A phenylalanine flanked by small alanines marked one end of this site on guanylate kinase from a Chloroflexota bacterium. From there, a mostly helical surface ran past polar and charged side chains, with strands alongside. The binder was a 63-residue minibinder. All structures and outcomes here were computed, so they are predictions of binding and not measurements.

Target sequence: MGAGLAIPAQGRLFVLTGSSGSGKDAVIEGLLARIPNLRRAVTAITRAPRPNEREGVNHYFISDAEFDRWLAEGRFLEWARVFGRRYGTPRAEVDRLLGAGHDVILRIDPQGAAAVREQIPAVPVIFLRAENSAELERRLRERGEDEQSLRSRQAQLSADDQFGRTCQHQVVNRRDRLDQAVAEIAAIIGGAS

Starting binder sequence: MTIKEVMEELAELTRRLQSLMRKAAAKKRPSESALFMIMRTMINIDFYLNVLEKLLKEEAKNQ

The two are predicted to dock like this:
Amino acid sequence: MGAGLAIPAQGRLFVLTGSSGSGKDAVIEGLLARIPNLRRAVTAITRAPRPNEREGVNHYFISDAEFDRWLAEGRFLEWARVFGRRYGTPRAEVDRLLGAGHDVILRIDPQGAAAVREQIPAVPVIFLRAENSAELERRLRERGEDEQSLRSRQAQLSADDQFGRTCQHQVVNRRDRLDQAVAEIAAIIGGAS
Amino acid sequence: MTIKEVMEELAELTRRLQSLMRKAAAKKRPSESALFMIMRTMINIDFYLNVLEKLLKEEAKNQ
């Protein structure tokens, strides 16, 4: 079995990724509530915490200089830059959780998911899709974004969607049906054992 | 964002793109994941090029 061989551990590694606006945070929260042995690997990010975020819970909030140092020291399993912010998954975070016998889920964007799959080709990747991408586009236009900015976001969504089609599992998070998406992904995690 | 900030973002993104492209070019057949990372980096560069173009037009208009 290829999953987890690069990380000597009793637990299994899973990747939850998806397009912007797909609801990854809500899905992860539901999964953690349903699966007692599942842990989310906390990522490092180069922005200040939002008012509802806490250090070591949502992210490790680090400076750009610290991120550069961690990169140079090889401390990230994966990292990506999205809209001027860098984030990455610390290797030690994943290793510790897997070594303790936990299943670990990475909540990361498609660039990070691609980077993990480069290193661990057999890792299960679950791509979460929003039900209505046209609604997301409409909301962005309502915010007054100019046409060039909208085209850039559309290109990002299109590329991410193509990546999603290469993932082992694809799940749609339908409006008002979050529990169905959570149950579907929980079944995937349980079935992979 | 300032012109300086946008230029710094583009410098970082082009450094990343160069690294990804060199890795892919060293292989007989780059993976779909490698090609996706290259494409995504190019899209990010395009975004900041558009931002830079707007800022440069604004700068020229104020001269």

The binder's second helix made most of the starting contacts, while its first helix reached the target's R81 on a strand. Below, residues numbered up to 63 belong to the binder and higher numbers to the target. Each variant was built on the running best and compared with it.

## Variant 1: S33Y, R40H

On the second helix, S33 lay against the target's A114 and hydrogen-bonded to R117, while R40 rested on Q111 and Q156 and formed a salt bridge with D160. Predicted binding was sharply reduced, and both changes were dropped. No reliable pose emerged. Tyrosine may have been too bulky, and the shorter, mostly neutral histidine would replace the salt bridge poorly.

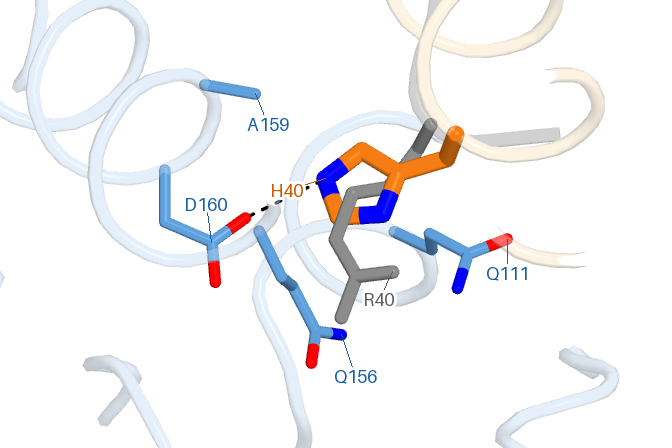
R40H is shown near Q111, Q156 and D160, with the old side chain gray, the new one orange and target residues blue. These views use one predicted model apiece and draw its polar contacts as dashes; the text goes by what most predictions agree on, which may be fewer bonds.

## Variant 2: A34K, F36L, I43L, E53Q

F36 sat among the target's P110, Q111, A114, A159 and F163, and I43 against A155 and Q156. A34 only grazed E118, as E53 did Q148. The set was expected to hurt badly and was discarded. The binder could not be placed confidently. Losing the well-surrounded aromatic ring was a plausible cause, though untested alone.

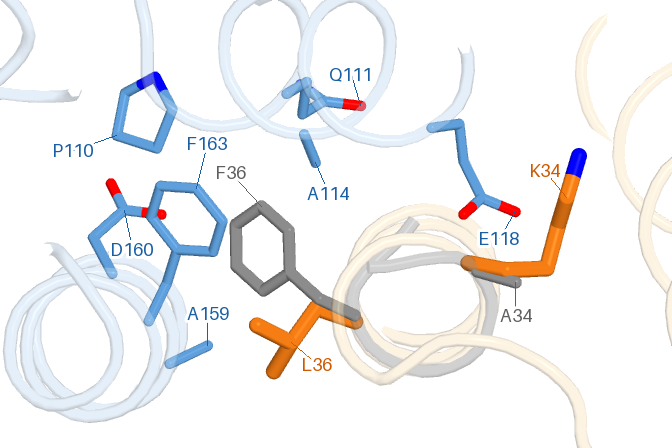
F36L and A34K are laid onto the earlier pose, near Q111, A114, E118 and F163.

## Variant 3: K27Y, M39D, R40F, F47G

The binder's loop residue K27 formed a salt bridge with E118, and R40 another with D160. M39 touched A159, and F47 touched S152. Predicted binding was reduced, so the starting design stayed.

F40 still lay on Q111 and Q156, but Y27 had no lasting contact, and D39 and G47 hardly reached the target. New hydrogen bonds from R16 to Q111 and N44 to Q156 apparently could not offset the lost charge pairs and packing.

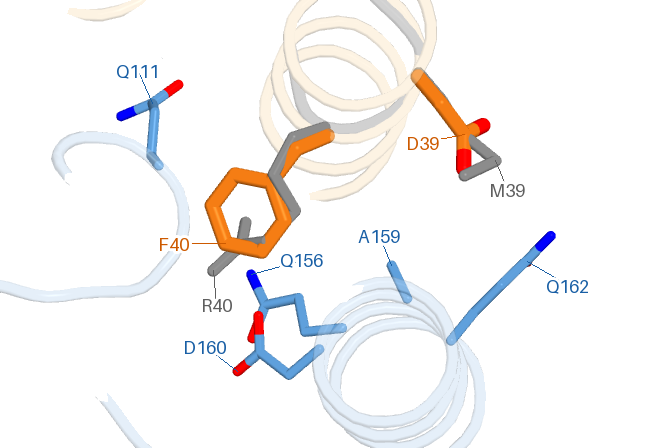
R40F and M39D appear with Q111, Q156, A159 and D160.

## Variant 4: M37T, F47I

M37 covered the target's A114 and A115, and F47, farther along the second helix, met S152. This pair was expected to hurt and was not kept.

T37 only brushed A114, and I47 skimmed S152 and Q156, although M1 and Y48 gained packing on F83 and N44 bonded to Q111. Both replacements branch close to the backbone and probably lacked the necessary reach.

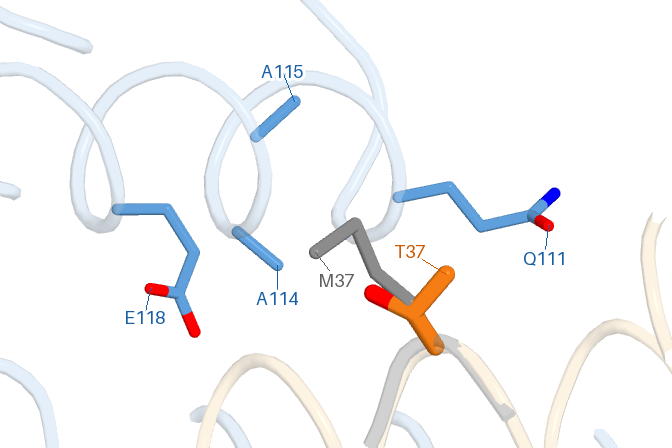
M37T is drawn beside Q111, A114 and A115.

## Variant 5: R29K, F36Y, M37L, N50H

R29, in the binder's loop, had no persistent target contact. F36 occupied the patch around F163, M37 covered A114 and A115, and N50 touched Q148. Predicted binding improved, and all four changes entered the running best.

Y36 kept the ring's packing and added a hydrogen bond to D160. L37 extended its contacts to Q111, H50 hydrogen-bonded to Q148, and K29 remained free. Elsewhere, E12 met W79, N44 bonded to Q111, and the A34 backbone bonded to E118. Tyrosine plausibly suited a nonpolar patch edged by an aspartate, but its share of the gain was not isolated.

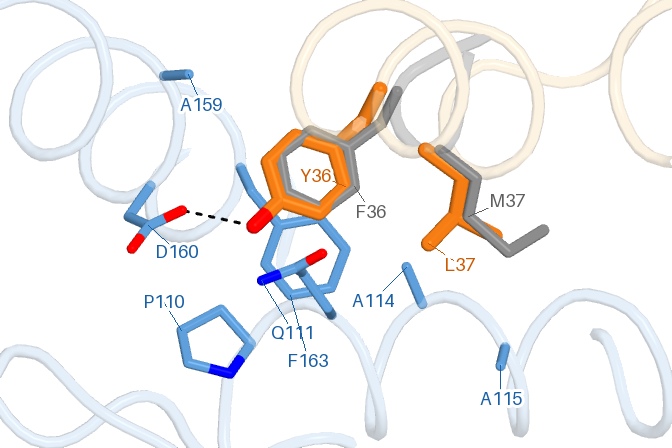
F36Y and M37L are shown among Q111, A114, A115, D160 and F163.

## Variant 6: H50N, K61R

H50 packed against and hydrogen-bonded to the target's Q148, whereas K61, near the binder's end, made no regular contact. With predicted binding essentially unchanged, the running best stood.

N50 preserved both interactions and R61 stayed free, while the A34 backbone bond disappeared. Either polar side chain seemed able to partner Q148.

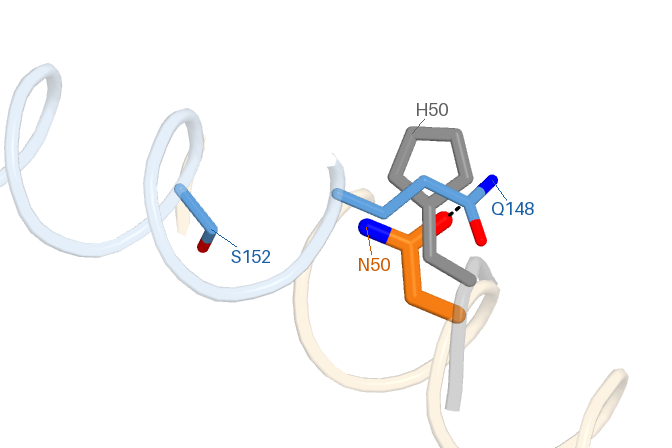
H50N appears next to Q148 and S152.

## Variant 7: E32R, L37F

Early in the second helix, E32 grazed the target's T166, and L37 lay on Q111, A114 and A115. These changes were expected to hurt severely and were rejected. The complex had no dependable pose. A rigid ring may have crowded the alanines, although the charge reversal at position 32 could also have mattered.

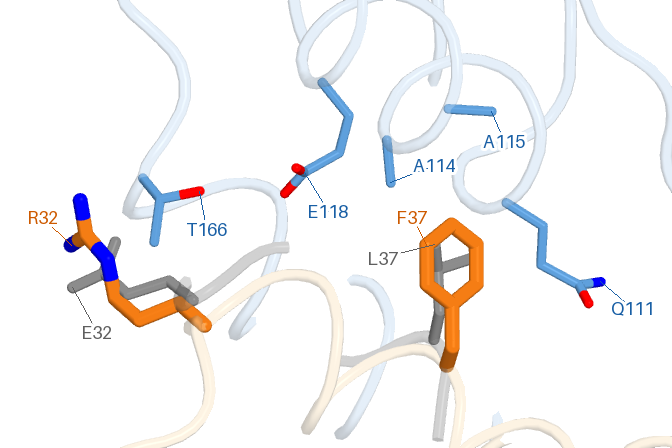
L37F and E32R are drawn with Q111, A114, A115 and T166.

## Variant 8: E12D, H50N

On the first helix, E12 touched the target's W79 and formed a salt bridge with R81. H50 was bonded to Q148. Predicted binding stayed about level, and neither change was adopted.

N50 again held Q148. The shorter D12 still touched R81 but lost the bridge and W79, and R15 came near the like-charged R81. New contacts from M1 and E9 to F83 may have compensated.

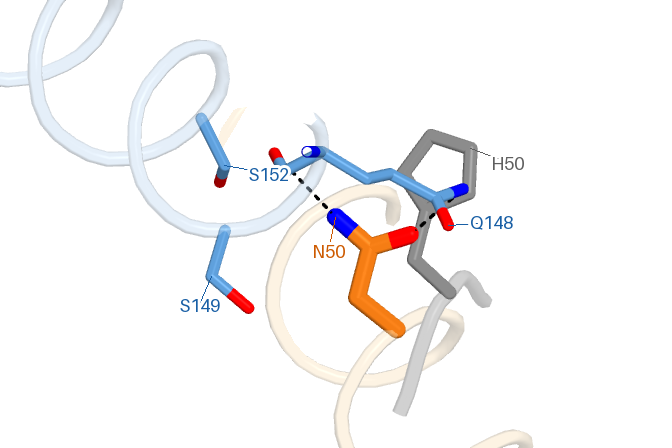
H50N is shown facing Q148, S149 and S152.

## Variant 9: L37V, R40K

L37 rested on the target's Q111, A114 and A115, while R40 spanned Q111 and Q156 and paired with D160. The result was reduced predicted binding, leaving the running best in place.

V37 scarcely reached Q111 and A114. K40 kept Q111 and the salt bridge but lost Q156. The contacts of E12 with W79, N44 with Q111 and F47 with S152 also vanished. Preserving chemical class was apparently not enough with smaller side chains.

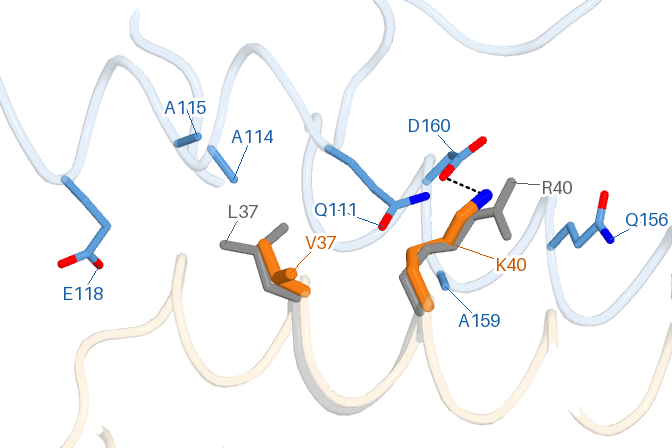
R40K and L37V appear near Q111, A114, Q156 and D160.

## Variant 10: M39A

By this stage M39, on the second helix, no longer touched the target consistently. Predicted binding was about the same, and methionine stayed. A39 also made no lasting contact, suggesting that this position contributed little.

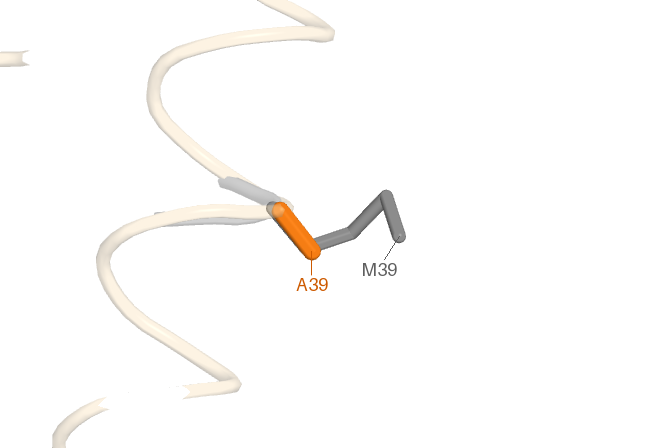
M39A is shown with no target residue close enough to draw.

## Variant 11: N44D

N44, midway along the second helix, hydrogen-bonded to the target's Q111. This single change was expected to help and was carried forward.

D44 bonded to Q156 instead, and the A34 backbone bond to E118 was lost. A carboxylate may accept a stronger hydrogen bond from glutamine, though the exchange of partners did not by itself explain the gain.

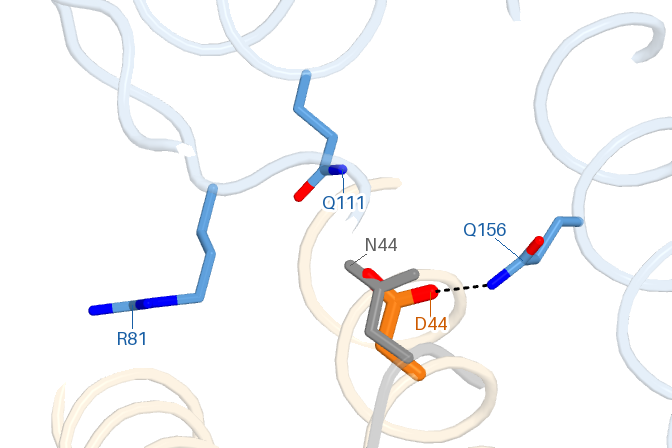
N44D is drawn with R81, Q111 and Q156.

## Variant 12: M21E

M21 sat on the first helix without a stable target contact. The change left predicted binding effectively unaltered and was not retained. E21 was likewise out of contact, which probably explained why the added charge was tolerated.

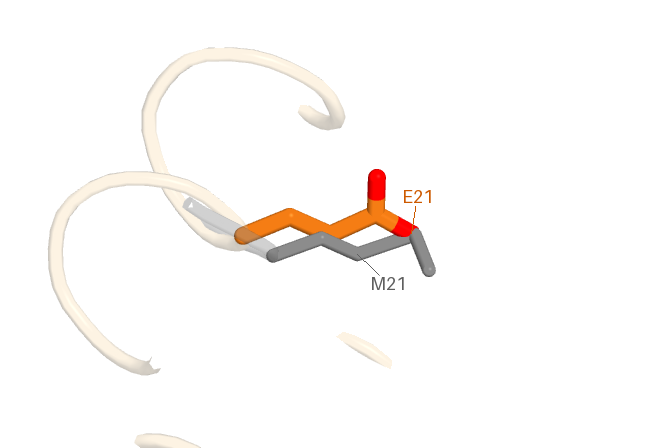
M21E appears with no target residue near enough to include.

## Variant 13: L37G

In the running best, L37 lay against the target's Q111 and A114. Predicted binding was reduced, so leucine remained.

G37 made no sustained contact, though the A34 backbone bond returned. Made alone, this change showed that position 37 mattered in the predictions, probably through its packing and perhaps because glycine also destabilizes helices.

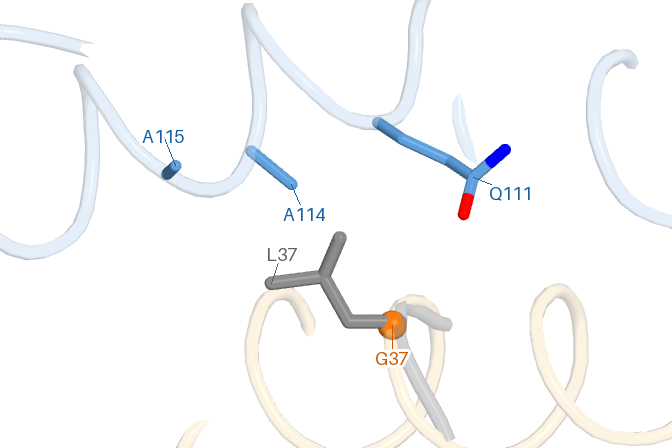
L37G is shown opposite Q111, A114 and A115.

## Variant 14: E9I, F47L

E9, on the first helix, formed a salt bridge with the target's R81, and F47 lay on S152 and R153. Together the changes improved predicted binding, giving a new running best.

I9 packed against R81, while E12 formed salt bridges with R81 and R86. L47 kept the old contacts and added S149, and E32 settled on T166. Leucine may have fitted this helical surface better than the ring or the earlier isoleucine, while E12 supplied the charge pairing. Neither change was tested separately.

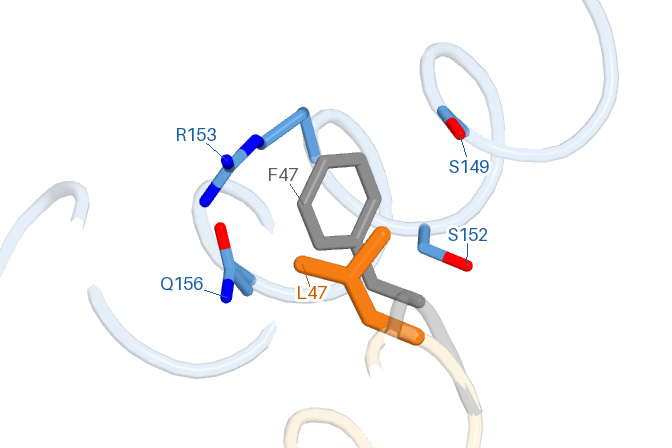
F47L appears against S149, S152 and R153.

## Variant 15: E32K, I43E

E32 touched the target's T166, and I43 covered A155 and Q156. This combination was expected to hurt and was set aside.

K32 still touched T166, but E43 kept only A155, and L47 lost R153. Putting a charge into a packed position was a likely cost, although an effect of K32 could not be excluded.

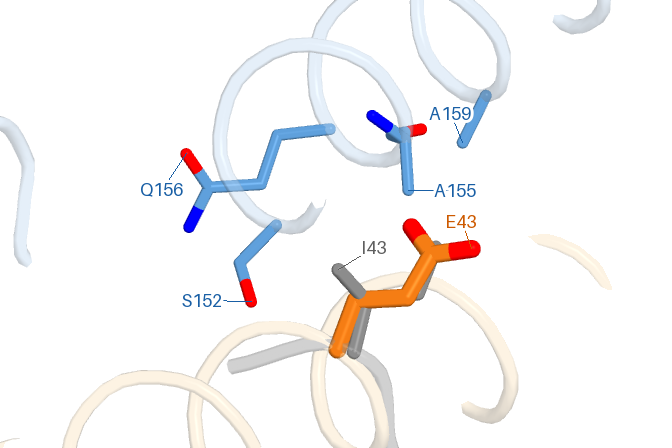
I43E is drawn beside S152, A155 and Q156.

## Variant 16: I9M, Y36Q, L37S, H50F

I9 rested on the target's R81, and L37 on Q111 and A114. Y36 filled the F163 patch, bonding to D160 and the Q111 backbone, while H50 bonded to D146 and Q148 and touched S149. Predicted binding was greatly reduced, and none of the changes was kept. No trustworthy pose remained. Stripping nonpolar bulk from positions 36 and 37 and hydrogen bonding from position 50 probably weakened both ends of the interface.

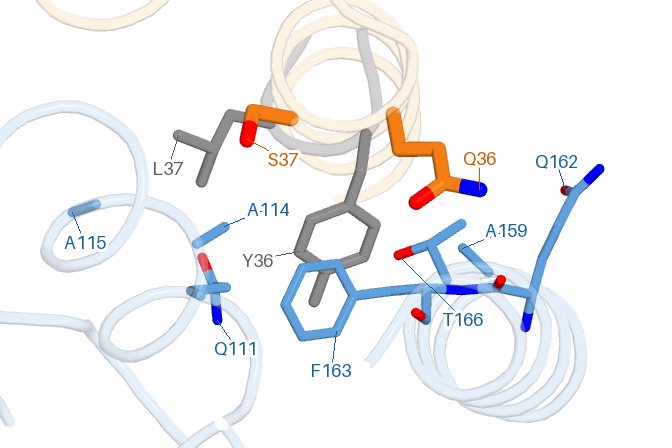
Y36Q and L37S are laid onto the earlier pose, near Q111, A114, A159 and F163.

## The final design

Variant 14 was the best overall, carrying E9I, R29K, F36Y, M37L, N44D, F47L and N50H. Its predicted binding was much improved over the start, and its interface was modelled with confidence.

Final binder sequence: MTIKEVMEILAELTRRLQSLMRKAAAKKKPSESALYLIMRTMIDIDLYLHVLEKLLKEEAKNQ

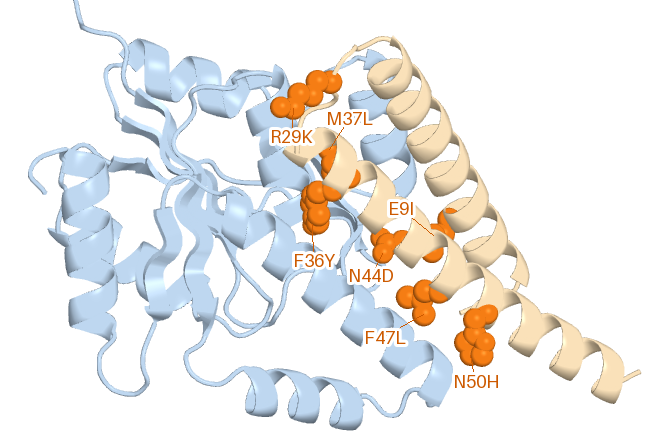
The whole final complex shows the target in pale blue, the binder in pale orange and side chains that differ from the start as orange spheres.

## What the target wants

The predictions favored an interface carried by the binder's second helix. At its core were an aromatic residue at 36, with tyrosine reaching both the target's F163 patch and D160, leucine at 37 over Q111 and A114, and arginine at 40 paired with D160. Farther along, they favored isoleucine at 43, aspartate at 44 for Q156, leucine at 47, and histidine or asparagine at 50 for Q148. Only positions 37 and 44 had their importance shown by single changes.

Around this core, the best design paired K27 with the target's E118, S33 with R117, K54 with D146, and E12 with R81 and R86, while I9 packed on R81. Positions 21, 39 and 61 appeared tolerant of the changes tried.

The predictions argued against shrinking position 37. Less certainly, because the changes came in groups, they disfavored a ring at 33 or 37, losing the ring at 36, replacing R40 or I43, a positive charge at 32, and glycine or isoleucine at 47.